User: The target is ribosome-recycling factor.

Target sequence: MNEQADMILLEIEEKMEKSLEALGREYAAVRTGRANPNILDRIMVSYYGVDTPLKQVASISVPEAQQLYIKPFDKSILKDIETAINTSSLELPPRNDGTGIRLTLPALTGERRRSLVKDVEKMAEAGKVAIRHIRRDGNEHLKKLGLTEDDEKGYLEDVQALTDAYVKKVDELTKEKSEELLDV

Starting binder sequence: QNIAEDLRAKIEQAEPLIAALRAAAEALEREDDDDDEEKKRRRRQISRARIRIILLERKIARARRKLARQ

Reply: All structures and binding effects discussed here are computed predictions, not measurements.

User: What does S47T do to the binder?

Reply: S47T comes out behind in the prediction. Ser47, on the binder's second helix, hydrogen bonds to the target's Lys169. Threonine keeps the hydroxyl but adds a methyl group, which may fit poorly here. The variant has no reliable docked arrangement to confirm that, and Ser47 stays.

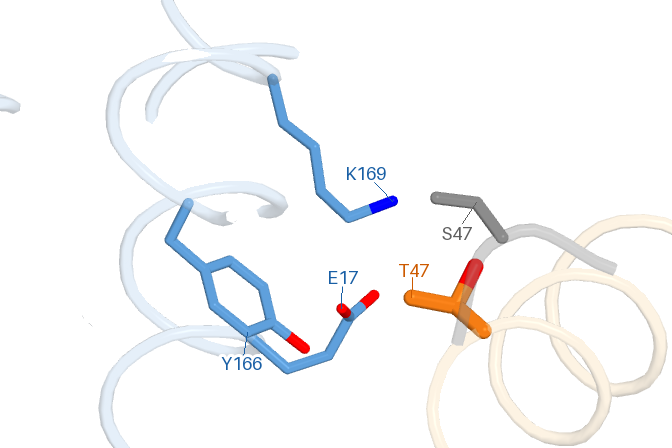
S47T beside target Glu17, Tyr166 and Lys169, with the old side chain gray, the new one orange and target residues blue. The close-ups each come from a single predicted structure, whose polar contacts are dashed; the text follows the consensus of the predictions, so the two can differ.

User: How about E37R/R48Q?

Reply: The modelled interaction gets weaker. Binder Glu37 has no lasting contact, whereas Arg48 lies against target Glu13 and Glu17 and forms a salt bridge with Glu13. Losing that positive charge is a plausible cause, but the edits come together and the variant's placement is uncertain.

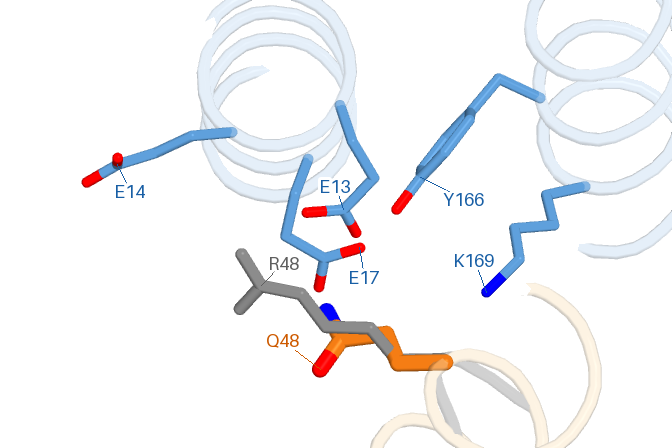
R48Q overlaid on the parent's pose, near target Glu13, Glu14 and Glu17.

User: What happens with I51A?

Reply: It is expected to be a weaker binder. The binder's Ile51 rests against target Tyr166 and Lys169. Alanine is probably too short to cover the aromatic ring and the lysine's hydrocarbon stem, though its own contacts are unresolved.

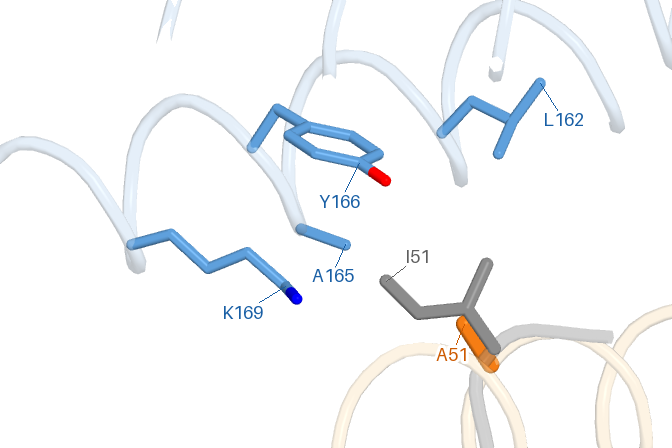
I51A superimposed on the parent's pose, with target Leu162, Ala165, Tyr166 and Lys169.

User: And K66S?

Reply: K66S scores below the parent sequence, which is still the starting design. Binder Lys66, near the end of the second helix, pairs with target Asp151. The variant cannot be placed reliably, but serine lacks both the charge and the reach for that salt bridge, which may explain the decline.

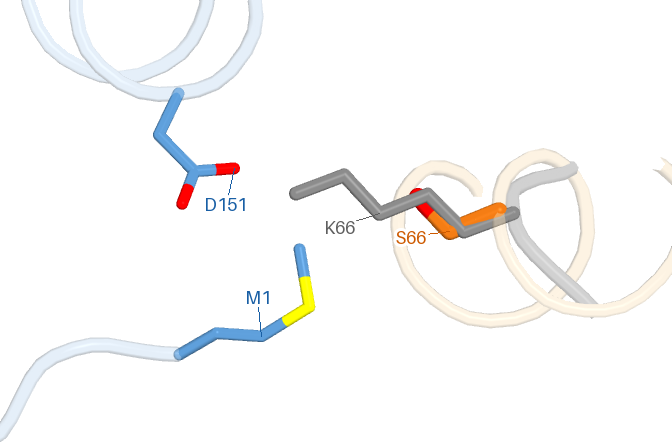
K66S laid onto the parent's pose, beside target Met1 and Asp151.

User: How does D36E/S47D fare?

Reply: It comes out far ahead in the prediction, and both edits enter the parent sequence. Binder Asp47 sits against target Lys169 and replaces serine's hydrogen bond with a salt bridge. Position 36 has no steady contact before or after, so Asp47 is the likelier contributor, although no variant separates them. Elsewhere, binder Arg58 gains contact with target Ala161 and binder Arg62 hydrogen bonds to the backbone of target Gly154, while binder Arg52 loses its bridge to target Glu13.

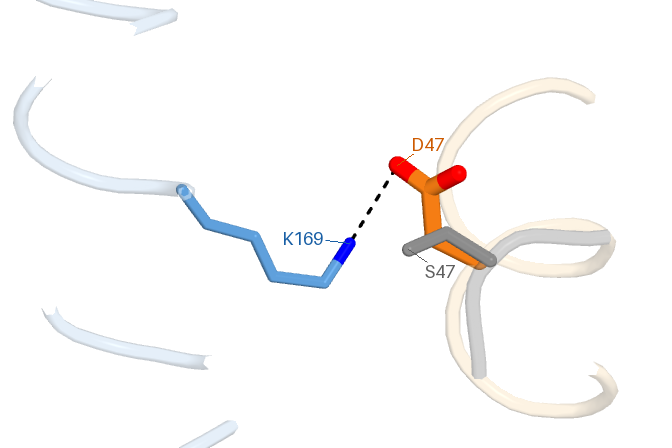
S47D next to target Lys169.

User: What about R48W/K59M?

Reply: The modelled interaction gets much weaker. In the parent, binder Arg48 bridges to target Glu13, and binder Lys59 touches target Met1 and pairs with Asp6. Hydrophobic replacements probably suit these acidic surroundings poorly, but no dependable complex emerges and neither edit can be singled out.

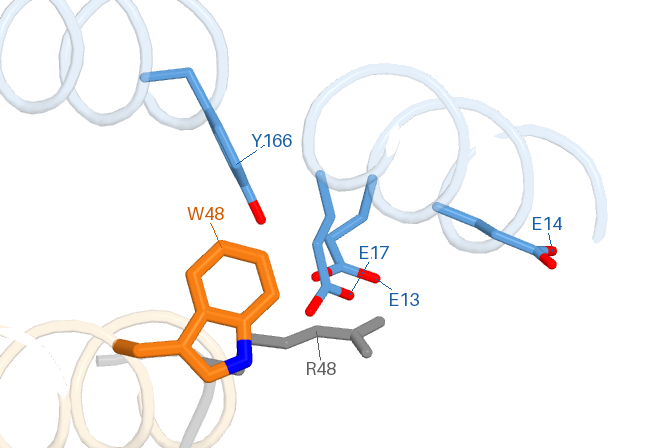
R48W among target Glu13, Glu14, Glu17 and Tyr166.

User: What does K59W do alone?

Reply: K59W is predicted to be very harmful. It removes the lysine that meets target Met1 and Asp6, and where the tryptophan settles is unclear. Its large ring may be too bulky for this partly polar site.

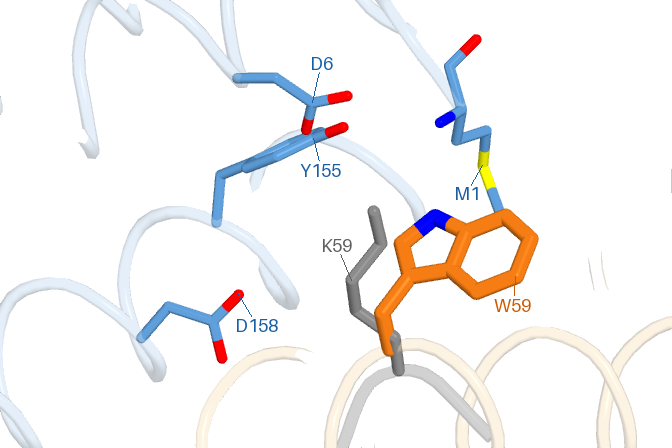
K59W with target Met1, Asp6, Tyr155 and Asp158.

User: And K59E/R62Y?

Reply: This variant scores far below the parent sequence. Binder Arg62 lies against target Gly154, hydrogen bonds to its backbone and bridges to Asp158. Tyrosine gives up that charge, while glutamate at binder position 59 could repel target Asp6, the lysine's former partner. With the docking unresolved, either or both could be responsible.

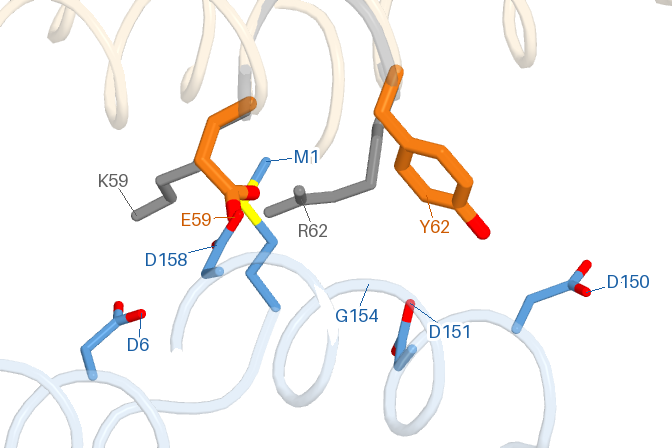
K59E/R62Y overlaid on the parent's pose, near target Asp6, Gly154 and Asp158.

User: How does R48H/K59Y compare?

Reply: It is expected to be a much weaker binder. Mostly neutral rings replace the flexible, positive side chains that reach target Glu13 and Asp6. Both shape and charge may matter, but the new contacts are too uncertain to tell.

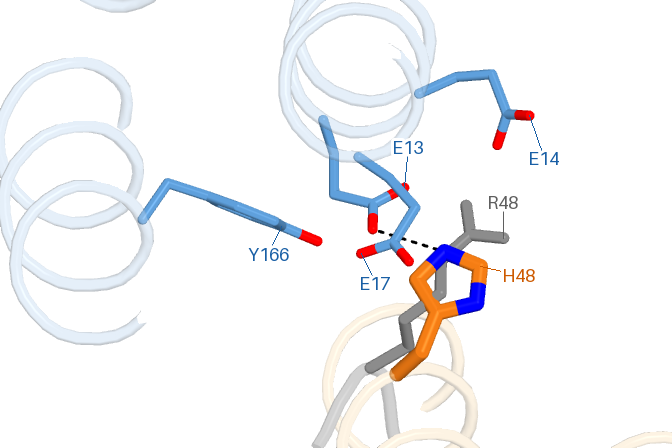
R48H beside target Glu13, Glu14, Glu17 and Tyr166.

User: What comes of R48G/R69I?

Reply: The pair comes out far behind in the prediction, leaving the parent sequence unchanged. The edits remove the arginines that bridge to target Glu13 and Asp150, respectively, and glycine may also loosen the binder's helix. There is no trustworthy pose, and the two effects cannot be separated.

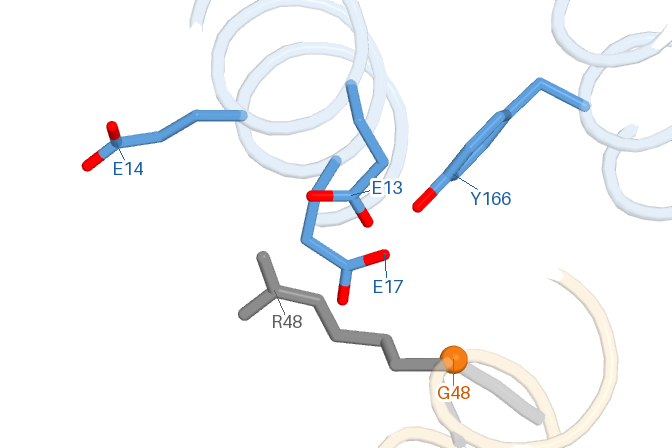
R48G superimposed on the parent's pose, facing target Glu13 and Glu17.

User: What is the effect of K59Q?

Reply: K59Q is predicted to be helpful and joins the parent sequence. Glutamine gives up lysine's contact with target Met1 and its bridge to Asp6, and only grazes target Asp6, Leu9, Tyr155 and Asp158. However, Lys10 on the binder's first helix now pairs with Asp6, while binder Arg58 loses a bridge to target Glu157. A neutral, polar side chain may make way for Lys10, though these contacts do not fully explain the gain.

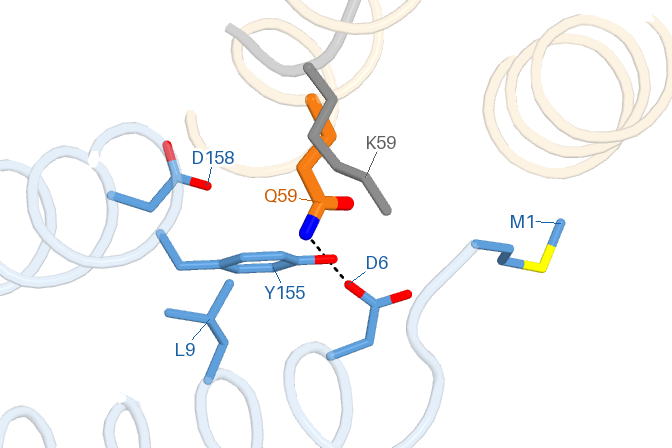
K59Q amid target Met1, Asp6, Leu9, Tyr155 and Asp158.

User: How about A19V/R48A?

Reply: The modelled interaction becomes far weaker. Position 19, on the binder's first helix, has no stable contact with either side chain. Ala48 only brushes target Glu13, losing arginine's salt bridge and its contact with Glu17. Binder Arg52 picks up Glu13, apparently without compensating, and binder Lys10 loses target Asp6. R48A is the likelier cause, though A19V may contribute.

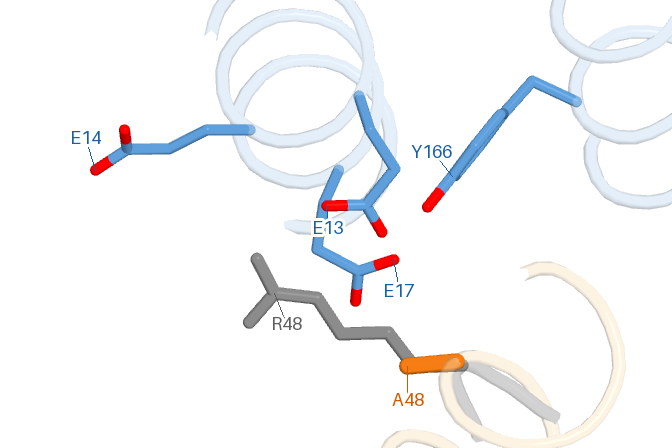
R48A opposite target Glu13, Glu14, Glu17 and Tyr166.

User: What does L55R do?

Reply: L55R scores far below the parent sequence. Binder Leu55 nestles against target Leu9, Asp158 and Leu162. The arginine variant has no clear binding mode, but a long, charged side chain probably fits badly against those leucines, even with acids nearby.

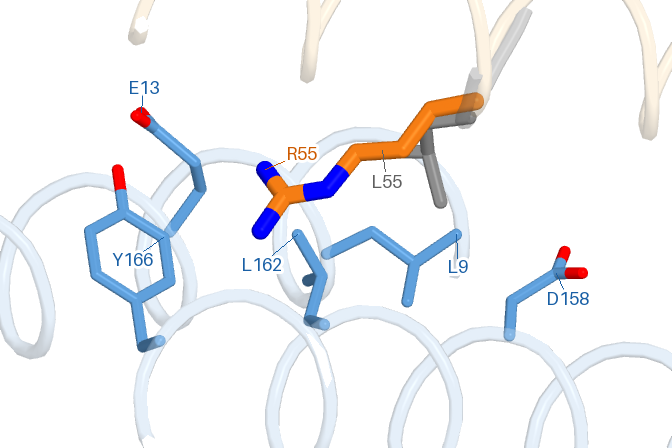
L55R laid onto the parent's pose, with target Leu9, Asp158 and Leu162.

User: And Q59G?

Reply: Q59G is predicted to be strongly harmful, so Gln59 stays. Glutamine's light contacts with target Asp6, Leu9, Tyr155 and Asp158 give way to a faint touch on Met1. Those contacts may matter collectively, or glycine's flexibility may destabilize the helix.

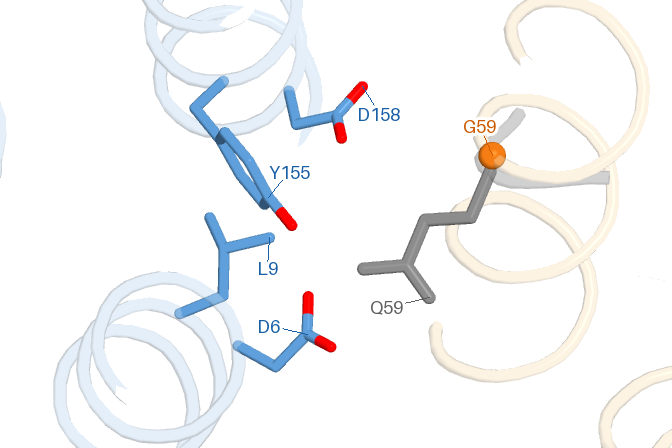
Q59G near target Asp6, Leu9, Tyr155 and Asp158.

User: What happens with R48H by itself?

Reply: It comes out far behind in the prediction. Histidine still lies against target Glu13 and Glu17, but a hydrogen bond to Glu13 replaces the salt bridge. Since the packing survives and nothing else is edited, this suggests that arginine's charge is what the site favors. Arg48 is kept.

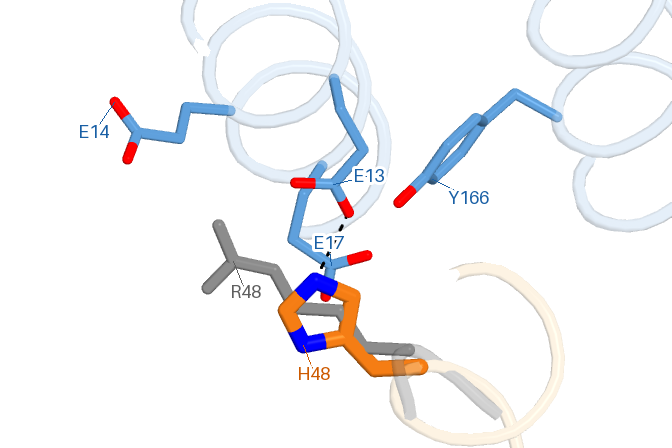
R48H with target Glu13, Glu14, Glu17 and Tyr166.

User: How does K40W fare?

Reply: K40W is expected to be a much stronger binder and is carried forward. Binder Lys40 has no persistent contact, whereas tryptophan settles against target Gly24 and Leu173. Glycine leaves room on the target's helix and leucine offers a hydrophobic partner, so the broad ring probably extends the interface over a previously unused patch.

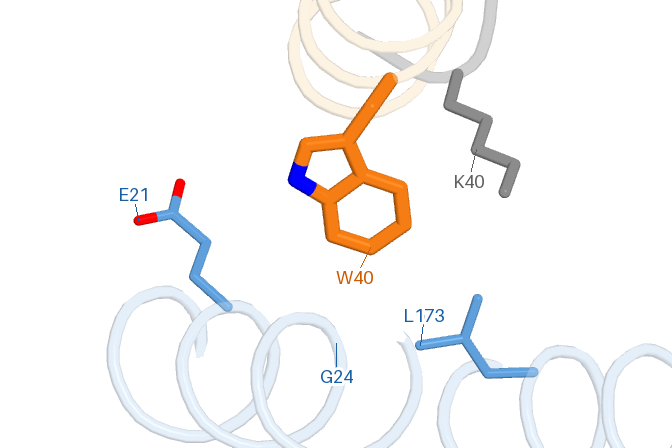
K40W beside target Glu21, Gly24 and Leu173.

User: Which design is best overall?

Reply: The best carries D36E/K40W/S47D/K59Q and comes out far ahead of the starting design in the prediction, with a confidently modelled interface.

Final sequence: QNIAEDLRAKIEQAEPLIAALRAAAEALEREDDDDEEEKWRRRRQIDRARIRIILLERQIARARRKLARQ

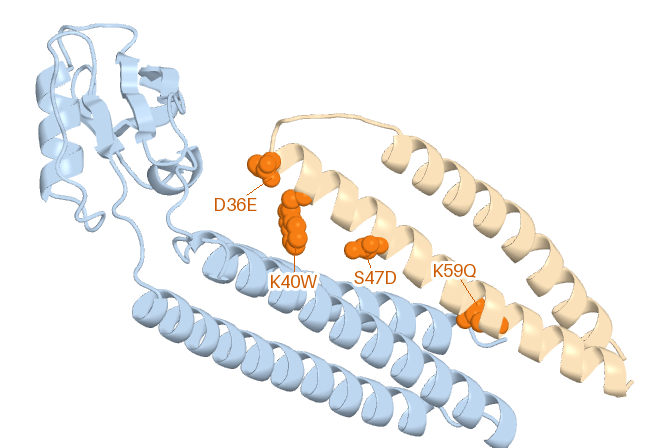
The final complex, with the target pale blue, the binder pale orange and side chains that differ from the start as orange spheres.

User: What does this target want from a binder?

Reply: The predictions favor a helix that lines up positive side chains with the target's acids. Binder Arg48, paired with target Glu13, has the best support, since every variant replacing it falls behind. Binder Arg43, Arg44, Arg62 and Lys66 bridge to target Glu176, Glu17, Asp158 and Asp151, respectively, and binder Arg58 to Glu157 and Asp158, although of these only Lys66 is tested alone. Opposite the target's positive Lys169, aspartate appears to suit binder position 47.

They also favor hydrophobic side chains among those charges: binder Trp40 over target Gly24 and Leu173, binder Ile51 against target Ala165 and Tyr166, and binder Leu55 against target Leu162. At binder position 59, glutamine does best of the residues tried. In the final model it hydrogen bonds to target Asp6, while binder Lys10 supplies the salt bridge.

The changes to avoid in the binder, according to the predictions, are removing the charge at 48 or 66, shrinking Ile51 to alanine, putting arginine at 55 or threonine at 47, and placing either a bulky aromatic or glycine at 59.